A minibinder against the Fido domain-containing protein of Atopobium minutum

The target was the Fido domain-containing protein from Atopobium minutum.

Target sequence: MDIFTKRLVFDQEELDAVVESVLQLHDEVLASTDFLTYNAHRENEEDAVSSAAYSVFCVPCFDKRYATAINQIASFCVRLAKDHAFADGNKRTASMVPPAMIAYYSNGKCTLCINDDELYECIEGAATGQIDELAFAEILLSKIKMQ

Starting binder sequence: NEEYIELKEFIQEFLIEIVEEGRELDEEIFEAFIEYIDENFPDVYISEERKELLKELLKSILKFAKRHSKKAFKKFMKDVLKEFVEYLQ

Here is the predicted structure of the unmutated complex.
């Protein structure tokens, strides 16, 4: 799809798939690090991830943050980073989302070309309010390479 | 302003009541809800286009409520309605 001008509209099946994918990404983050001694999964992780997904991909669009797929991906990423769905690994999990969703919803025609550290810092800045979500979306847009 | 805060709180209580009673948001209930807002919040104007957005927003919140815990429902509802009320202003 055209991720630059069109928004994502998810049915329940796609919402469930996105939520499950994020939970799986978080499991991979935990597996790649030594969090096991203190980082138990929270009882409400799925509810919190679902809340972020519904807010961005299900609620009717009345805000510029949801007007295009890129804006939605940016907003979803920021919500994952700052909503504390997980006991640990929130920002790392969130950082995996923009590259994956941009590639997937562009049918492989777009790649997010940004340094991992730079992306992480942008996400941290957006999560703390140092930059707004629309500014983060513009950064992502500026780092997209088309095939 | 204070009237928009009161509107947000009213919408929240309305949705909580719908969920607790296990009711569906049908056209009659929605029209009664809109009529109440028009009568009790005279400084708030909601266009017909925005009333349709509000109806779809309420349906989305109730859809979330059916699949998630009461705690998650209340948090989601509060966050989304805050954004909608800000949009109205």
């Amino acid at each position: 799809m055209d991720i630059f001008t069109k928004r994502l509209v998810f049915d329940q099946e796609e919402l469930d798939a996105v939520v499950e994918s994020v939970l799986q990404l978080h499991d991979e983050v935990l597996a790649s690090t030594d969090f096991l001694t203190y980082n138990a999964h929270r009882e409400n992780e799925e509810d919190a991830v679902s809340s972020a997904a519904y807010s961005v991909f299900c609620v009717p669009c009345f805000d510029k943050r949801y007007a295009t797929a890129i804006n939605q991906i940016a907003s979803f990423c920021v919500r994952l980073a700052k909503d504390h769905a997980f006991a640990d690994g929130n920002k790392r999990t969130a950082s995996m989302v923009p590259p994956a969703m941009i590639a997937y919803y562009s049918n492989g025609k777009c790649t997010l070309c940004i340094n991992d550290d730079e992306l992480y810092e942008c996400i941290e800045g957006a999560a703390t309010g140092q930059i707004d979500e629309l500014a983060f979306a513009e950064i992502l847009l500026s780092k997209i390479k088309m095939q | 302003n204070e009237e928009y805060i009161e509107l947000k709180e009213f919408i929240q209580e309305f949705l909580i009541e719908i969920v607790e009673e296990g009711r569906e948001l049908d056209e009659e209930i929605f029209e009664a809800f809109i009529e109440y807002i028009d009568e009790n919040f005279p400084d708030v104007y909601i266009s017909e286009e925005r009333k349709e957005l509000l109806k779809e927003l309420l349906k989305s919140i109730l859809k979330f409520a059916k699949r998630h815990s009461k705690k998650a429902f209340k948090k989601f509802m509060k966050d989304v309605l805050k954004e909608f009320v800000e949009y109205l202003q």

All structures and effects on binding described here were inferred by computation, and none was measured.

Trial 1 changed R to N at position 67, in the binder's third helix, where the arginine lay against target Q12 and formed a salt bridge with target D16. The mutant ranked worse than the starting design and was dropped. N67 only grazed Q12, and binder H68 and V80 lost contact with target Y54 and V59, respectively. A short, neutral amide probably could not replace the reach and charge of arginine.

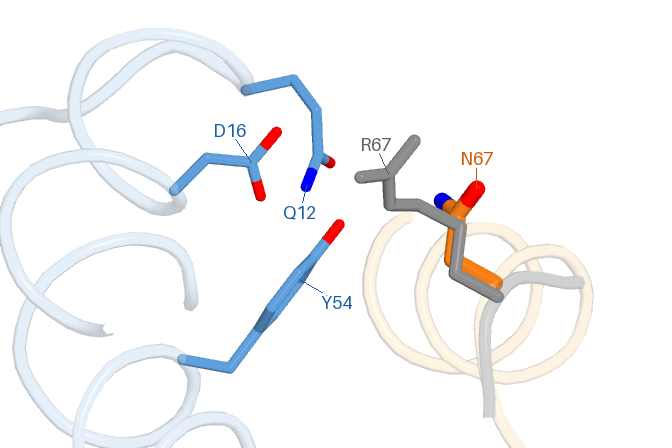
R to N at position 67 near target Q12, D16 and Y54, with the old side chain in gray, the new one in orange and target residues in blue. Here and below, any dashes link polar atoms that lie close in one sampled model; the text follows the consensus of the predictions, so the two can differ.

Trial 2 changed V to Y at position 80, a fourth-helix residue that rested on target V59. This was predicted to diminish binding severely. The binder could not be placed reliably on the target, so the new contacts were unknown, but a tyrosine ring may have been too large for the space.

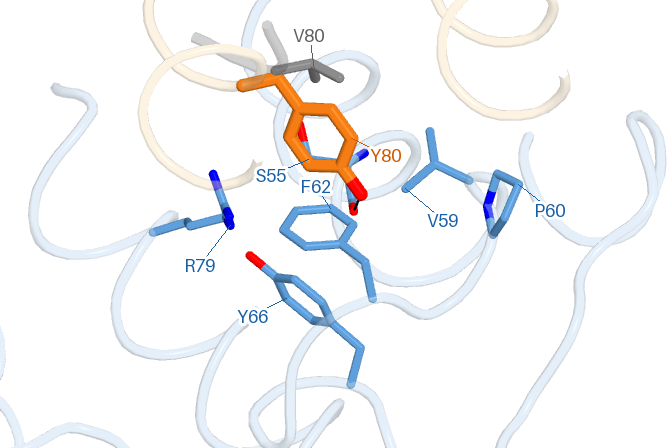
V to Y at position 80, with target S55, V59, P60, F62, Y66 and R79.

In trial 3, F to M at position 84 replaced a fourth-helix ring that sat against target F62. The design ranked far worse than the start. No trustworthy bound arrangement emerged, perhaps because flexible methionine lacked the flat face that phenylalanine offered to the target's ring.

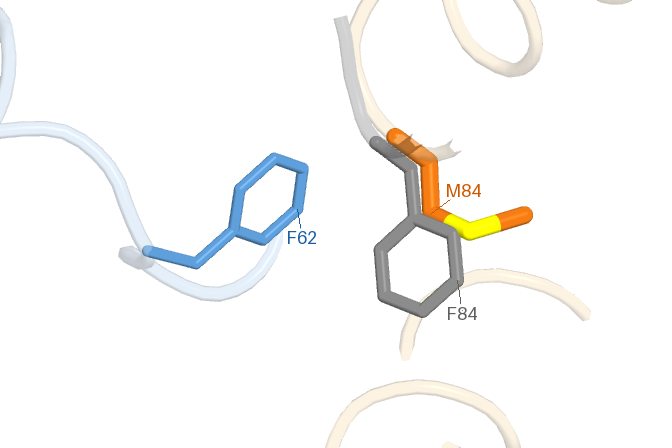
F to M at position 84, with target F62.

Trial 4 changed E to R at position 2, in the first helix, where the glutamate had no lasting contact with the target. The mutation was expected to enhance affinity, and this became the best design so far. The arginine made no lasting contact either, so the interface did not explain the gain. The charge reversal may have acted through the binder's own fold or through longer-range electrostatics.

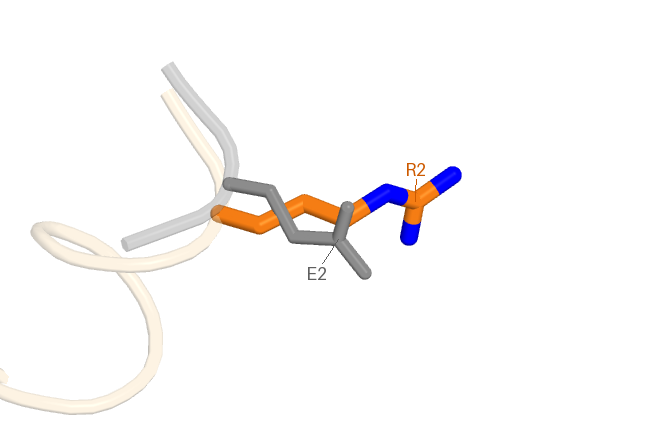
E to R at position 2, with no target residue near enough to be drawn.

With R2 carried forward, trial 5 changed L to K at position 53, a third-helix residue that only brushed target P60, C61 and F62. The result ranked worse than the best design so far. The lysine lay along P60 and F62 and hydrogen-bonded to the backbone of C61, and binder L57 gained contact with F62. However, binder S60 and V80 came away from target V59, and binder S69 lost its hydrogen bond to target D47. Those losses may have outweighed the local gains.

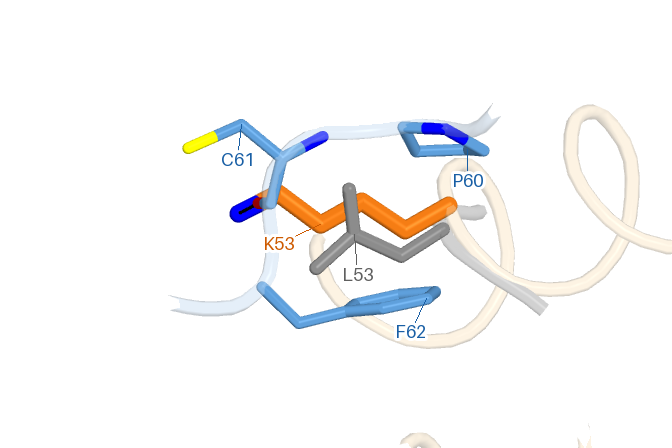
L to K at position 53, with target P60, C61 and F62.

Trial 6 changed F to M at position 64, in the third helix, where the ring covered S50, S51 and Y54 on a target helix. The mutation was expected to reduce affinity sharply. The complex was too uncertain for contacts to be read, though this patch plausibly needed a broad, rigid side chain.

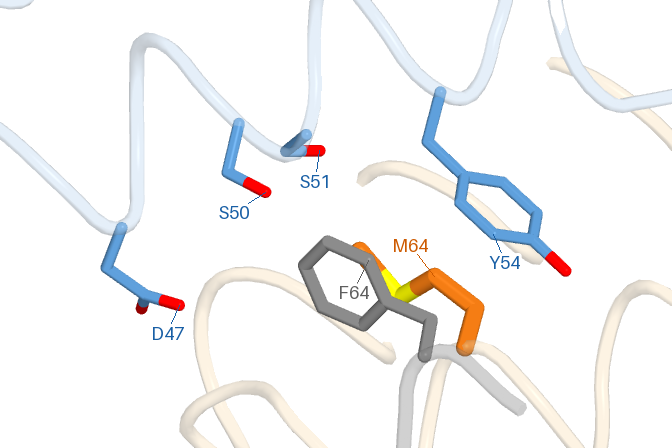
F to M at position 64, with target D47, S50, S51 and Y54.

Trial 7 returned to a binder ring that met target F62, changing F to L at position 84. It ranked far worse than the best design so far. As with methionine, no dependable placement was found. Both replacements were hydrophobic, which suggested that the size or aromatic shape of phenylalanine mattered beyond its nonpolar character.

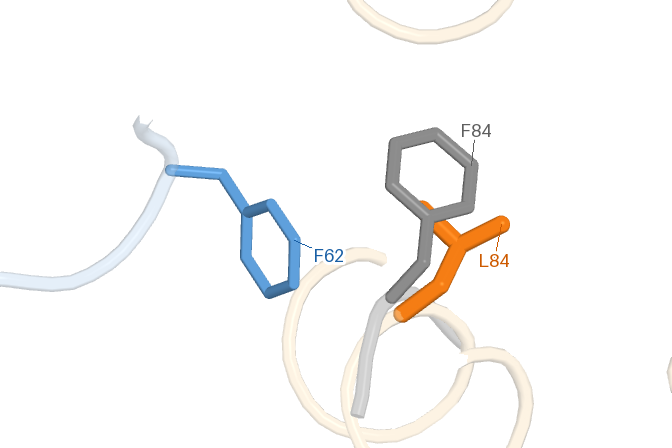
F to L at position 84, with target F62.

Trial 8 changed E to D at position 83, in the fourth helix. On the target, the glutamate touched F62, formed salt bridges with R65 and R79, and hydrogen-bonded to Y66. Shortening it was predicted to diminish binding greatly. D83 kept F62 and R65 but lost Y66 and R79. Aspartate carries the same charge on a chain one carbon shorter, so reduced reach was the likely cost in this version of the binder.

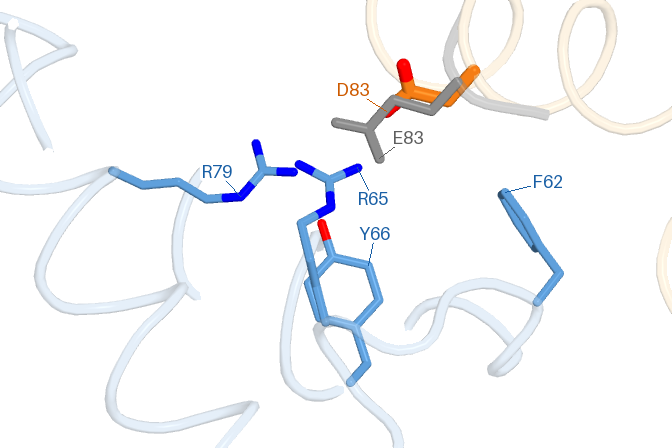
E to D at position 83, with target F62, R65, Y66 and R79.

In trial 9, V to N at position 80 replaced the valine that leaned on target V59. The mutant ranked far worse. N80 hydrogen-bonded to target S55 and R79, binder S60 hydrogen-bonded to target Y54, and binder L57 met target F62. Yet L57 and S60 both left V59, and binder K63 left target Q12. The added polar bonds apparently did not repay the loss of cover over a hydrophobic target residue.

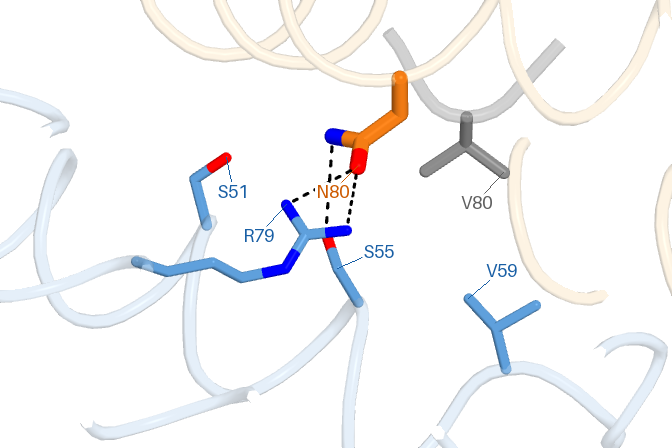
V to N at position 80, with target S51, S55, V59 and R79.

Trial 10 changed E to K at position 20, a first-helix site with no persistent target contact. Predicted binding was essentially unchanged, and the mutation was not kept. The lysine also stayed out of the interface. Set beside trial 4, this suggested that making the binder more positive was not enough by itself.

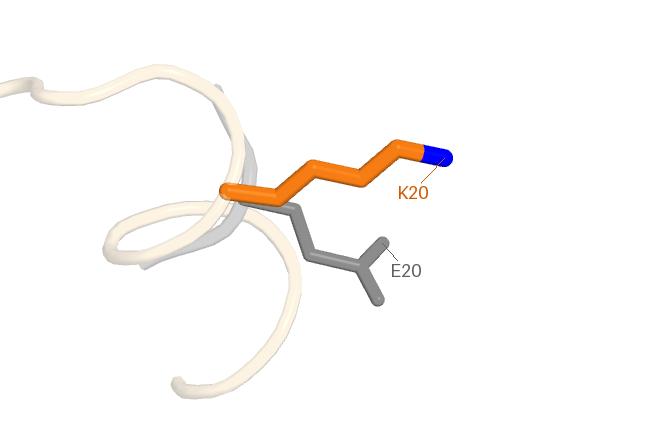
E to K at position 20, with no target residue within drawing distance.

Trial 11 changed I to M at position 18, another first-helix residue without a stable target partner. This was expected to reduce affinity substantially. Methionine found no partner either, but binder K63 lost target Q12 and binder V80 lost target V59. The effect was presumably indirect, perhaps through altered packing among the binder's own helices.

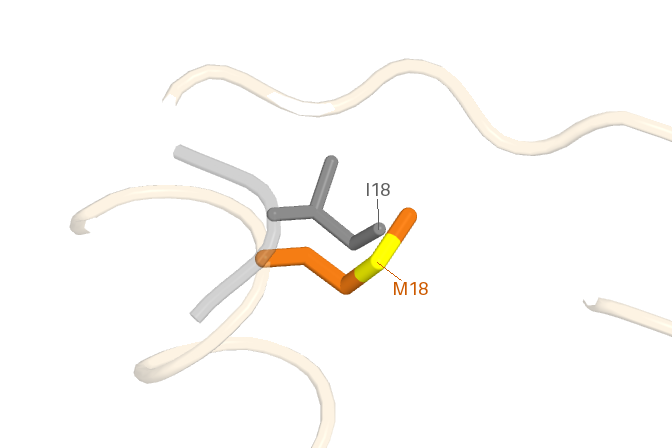
I to M at position 18, with no target residue close enough to appear.

Trial 12 changed H to L at position 68, in the loop between the third and fourth helices. The histidine nestled against target D47, S50 and Y54 and hydrogen-bonded to S50. The design ranked far worse. Leucine still touched S50 and Y54 but lost D47 and the hydrogen bond. Other contacts shifted too, with binder F64 trading target S50 for C58 and binder L57 trading target P60 for F62. Histidine's polar ring probably helped hold the binder in register.

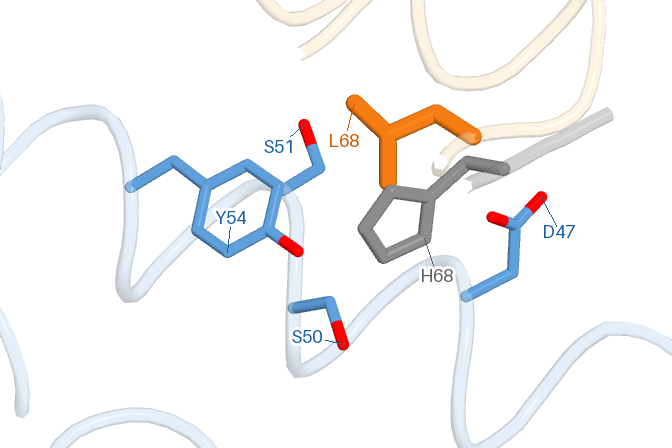
H to L at position 68, with target D47, S50, S51 and Y54.

In trial 13, E to W at position 83 replaced the glutamate that engaged target F62, R65, Y66 and R79. The mutation was predicted to diminish binding drastically. No reliable complex was obtained. A bulky, uncharged indole was likely a poor match for a site flanked by target arginines.

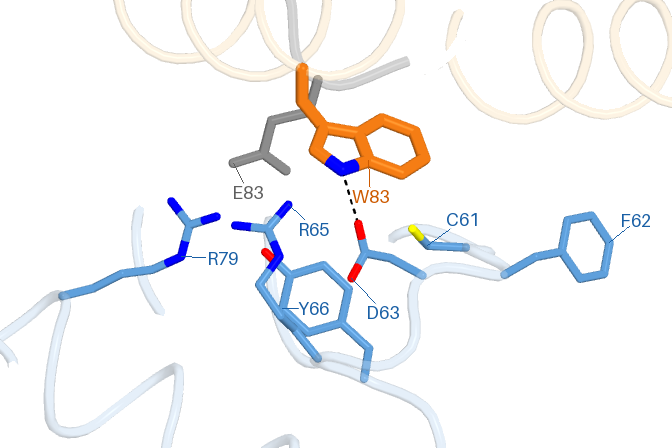
E to W at position 83, with target C61, F62, D63, R65, Y66 and R79.

Trial 14 changed R to I at position 67, where the arginine met target Q12 and paired with target D16. This ranked far worse than the best design so far. Isoleucine scarcely reached Q12 and could form no salt bridge. Binder L57 and S60 also shifted off target V59, toward target F62 and Y54 respectively. Together with the asparagine result, this pointed to a need for a long, positive side chain opposite D16.

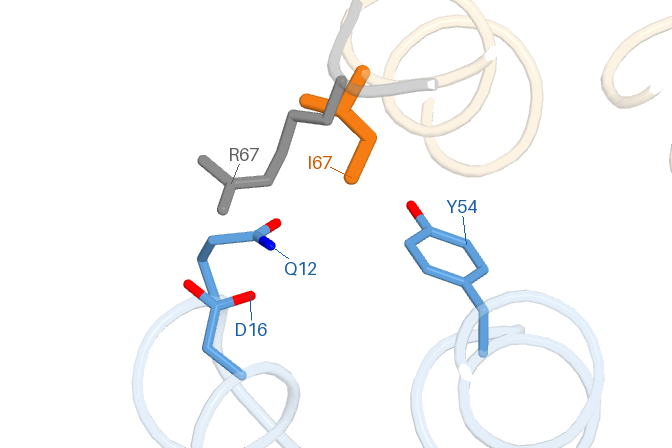
R to I at position 67, with target Q12, D16 and Y54.

Trial 15 changed F to Y at position 64, adding a hydroxyl to the ring that lay over target S50, S51 and Y54. The addition was expected to reduce affinity by a wide margin. Tyrosine kept those contacts and hydrogen-bonded to the backbone of target D47, but binder S69 lost its own bond to D47 and binder H68 lost Y54. Accommodating the hydroxyl may have displaced the neighboring binder loop.

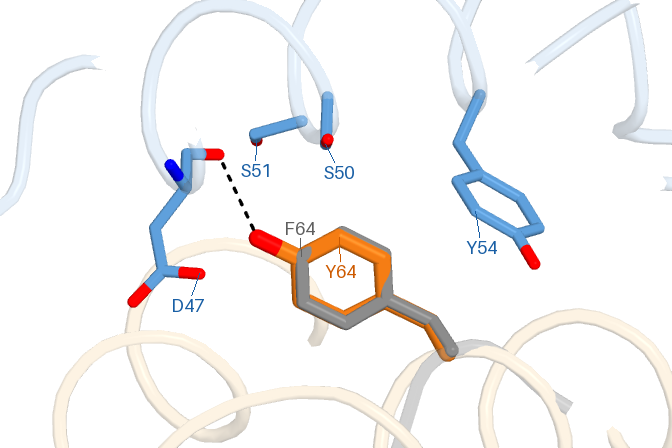
F to Y at position 64, with target D47, S50, S51 and Y54.

Trial 16 changed S to V at position 60, in the third helix, where the serine touched target V59. This was predicted to boost binding, and the binder carrying R2 and V60 became the best design so far. Valine kept the contact with V59 and extended it to target C58. A small, branched hydrophobic group probably suited these nonpolar neighbors better than a hydroxyl did.

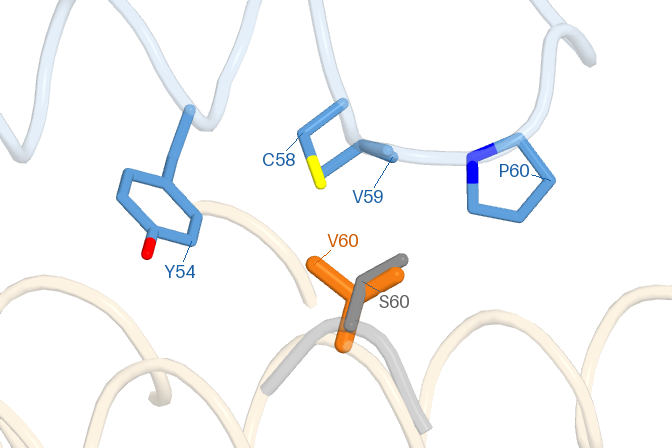
S to V at position 60, with target Y54, C58, V59 and P60.

On that background, trial 17 changed F to L at position 64, replacing the ring that spanned target S50, S51 and Y54. The mutant ranked far worse. Leucine reached only Y54. Binder H68 left S50 and hydrogen-bonded to target D47 instead, and binder K63 lost a hydrogen bond to target Q12. With methionine, tyrosine and leucine all disfavored, the site appeared to need an aromatic ring without an added hydroxyl.

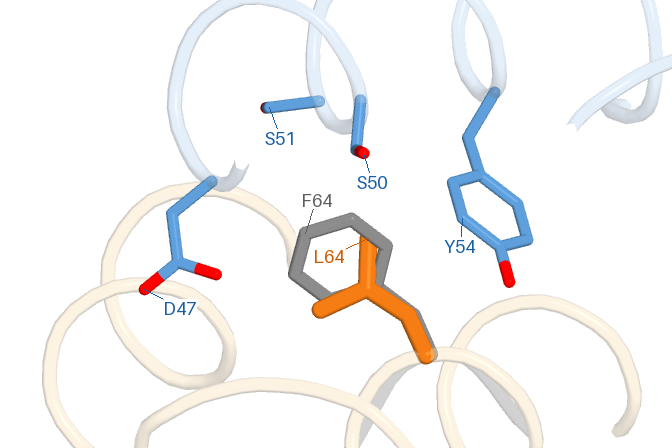
F to L at position 64, with target D47, S50, S51 and Y54.

Trial 18 repeated L to K at position 53, now with binder V60 present. The leucine again only skimmed target P60, C61 and F62. The design ranked about level with the best design so far, and leucine was retained. Lysine touched P60 and hydrogen-bonded to the backbone of C61, without the distant losses of trial 5. V60 may have steadied the interface, but the new bond still brought no predicted benefit.

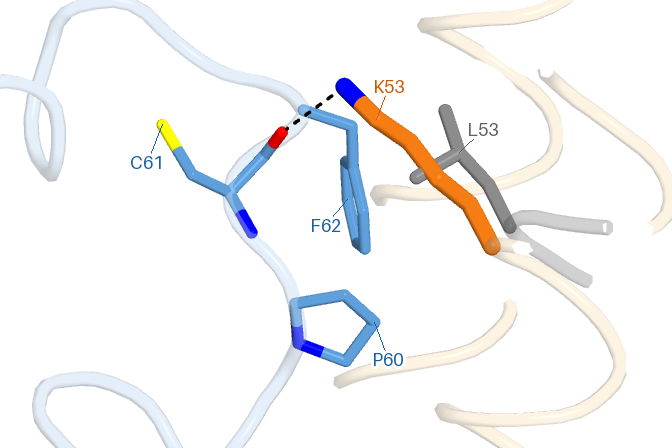
L to K at position 53, with target P60, C61 and F62.

Trial 19 repeated E to D at position 83 in the binder carrying V60, where the glutamate still contacted target F62, R65, Y66 and R79. Expected affinity stayed about the same, and glutamate was kept. Aspartate held F62 and R65 and lost Y66 and R79, just as in trial 8, so its contacts did not explain the different outcome. Better packing at position 60 may have made the binder less dependent on glutamate's reach.

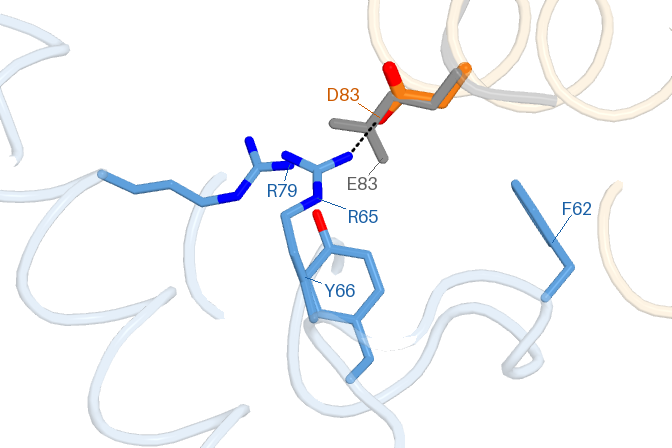
E to D at position 83, with target F62, R65, Y66 and R79.

The best design overall combined E to R at position 2 with S to V at position 60. It ranked far better than the starting design, and its interface was predicted with confidence.

Final binder sequence: NREYIELKEFIQEFLIEIVEEGRELDEEIFEAFIEYIDENFPDVYISEERKELLKELLKVILKFAKRHSKKAFKKFMKDVLKEFVEYLQ

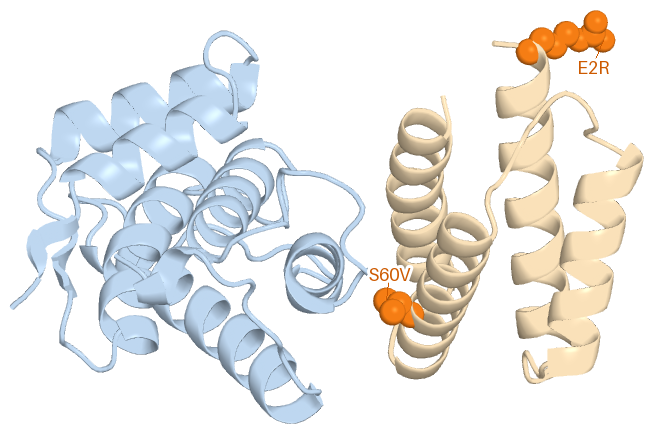
The whole final complex, with the target in pale blue, the binder in pale orange and the side chains that differ from the start as orange spheres.

The predictions favored a binder that met this target with its third and fourth helices and the loop between them. Phenylalanine was preferred at binder position 64, over target S50, S51 and Y54, and at position 84, against target F62. The target stretch from C58 to P60 suited nonpolar cover from binder L57 and V60. Binder F76 and Y87 added aromatic contacts but were never varied. Valine at position 80 was favored over a bulky or polar replacement, although its contact with target V59 did not persist in the final model.

Among the polar contacts, the predictions favored arginine at binder position 67 opposite target D16, histidine at 68 bonded to target S50, and an acid at 83 beside target R65. Glutamate was the safer acid, since it also reached target Y66 and R79, and aspartate was tolerated only alongside V60. Away from the interface, arginine at 2 and isoleucine at 18 were preferred for reasons the contacts left open. The changes to avoid were swapping the tested interface rings for aliphatic chains, removing the charges at 67 and 83, and gaining a hydrogen bond at the expense of existing contacts around target V59 or D47.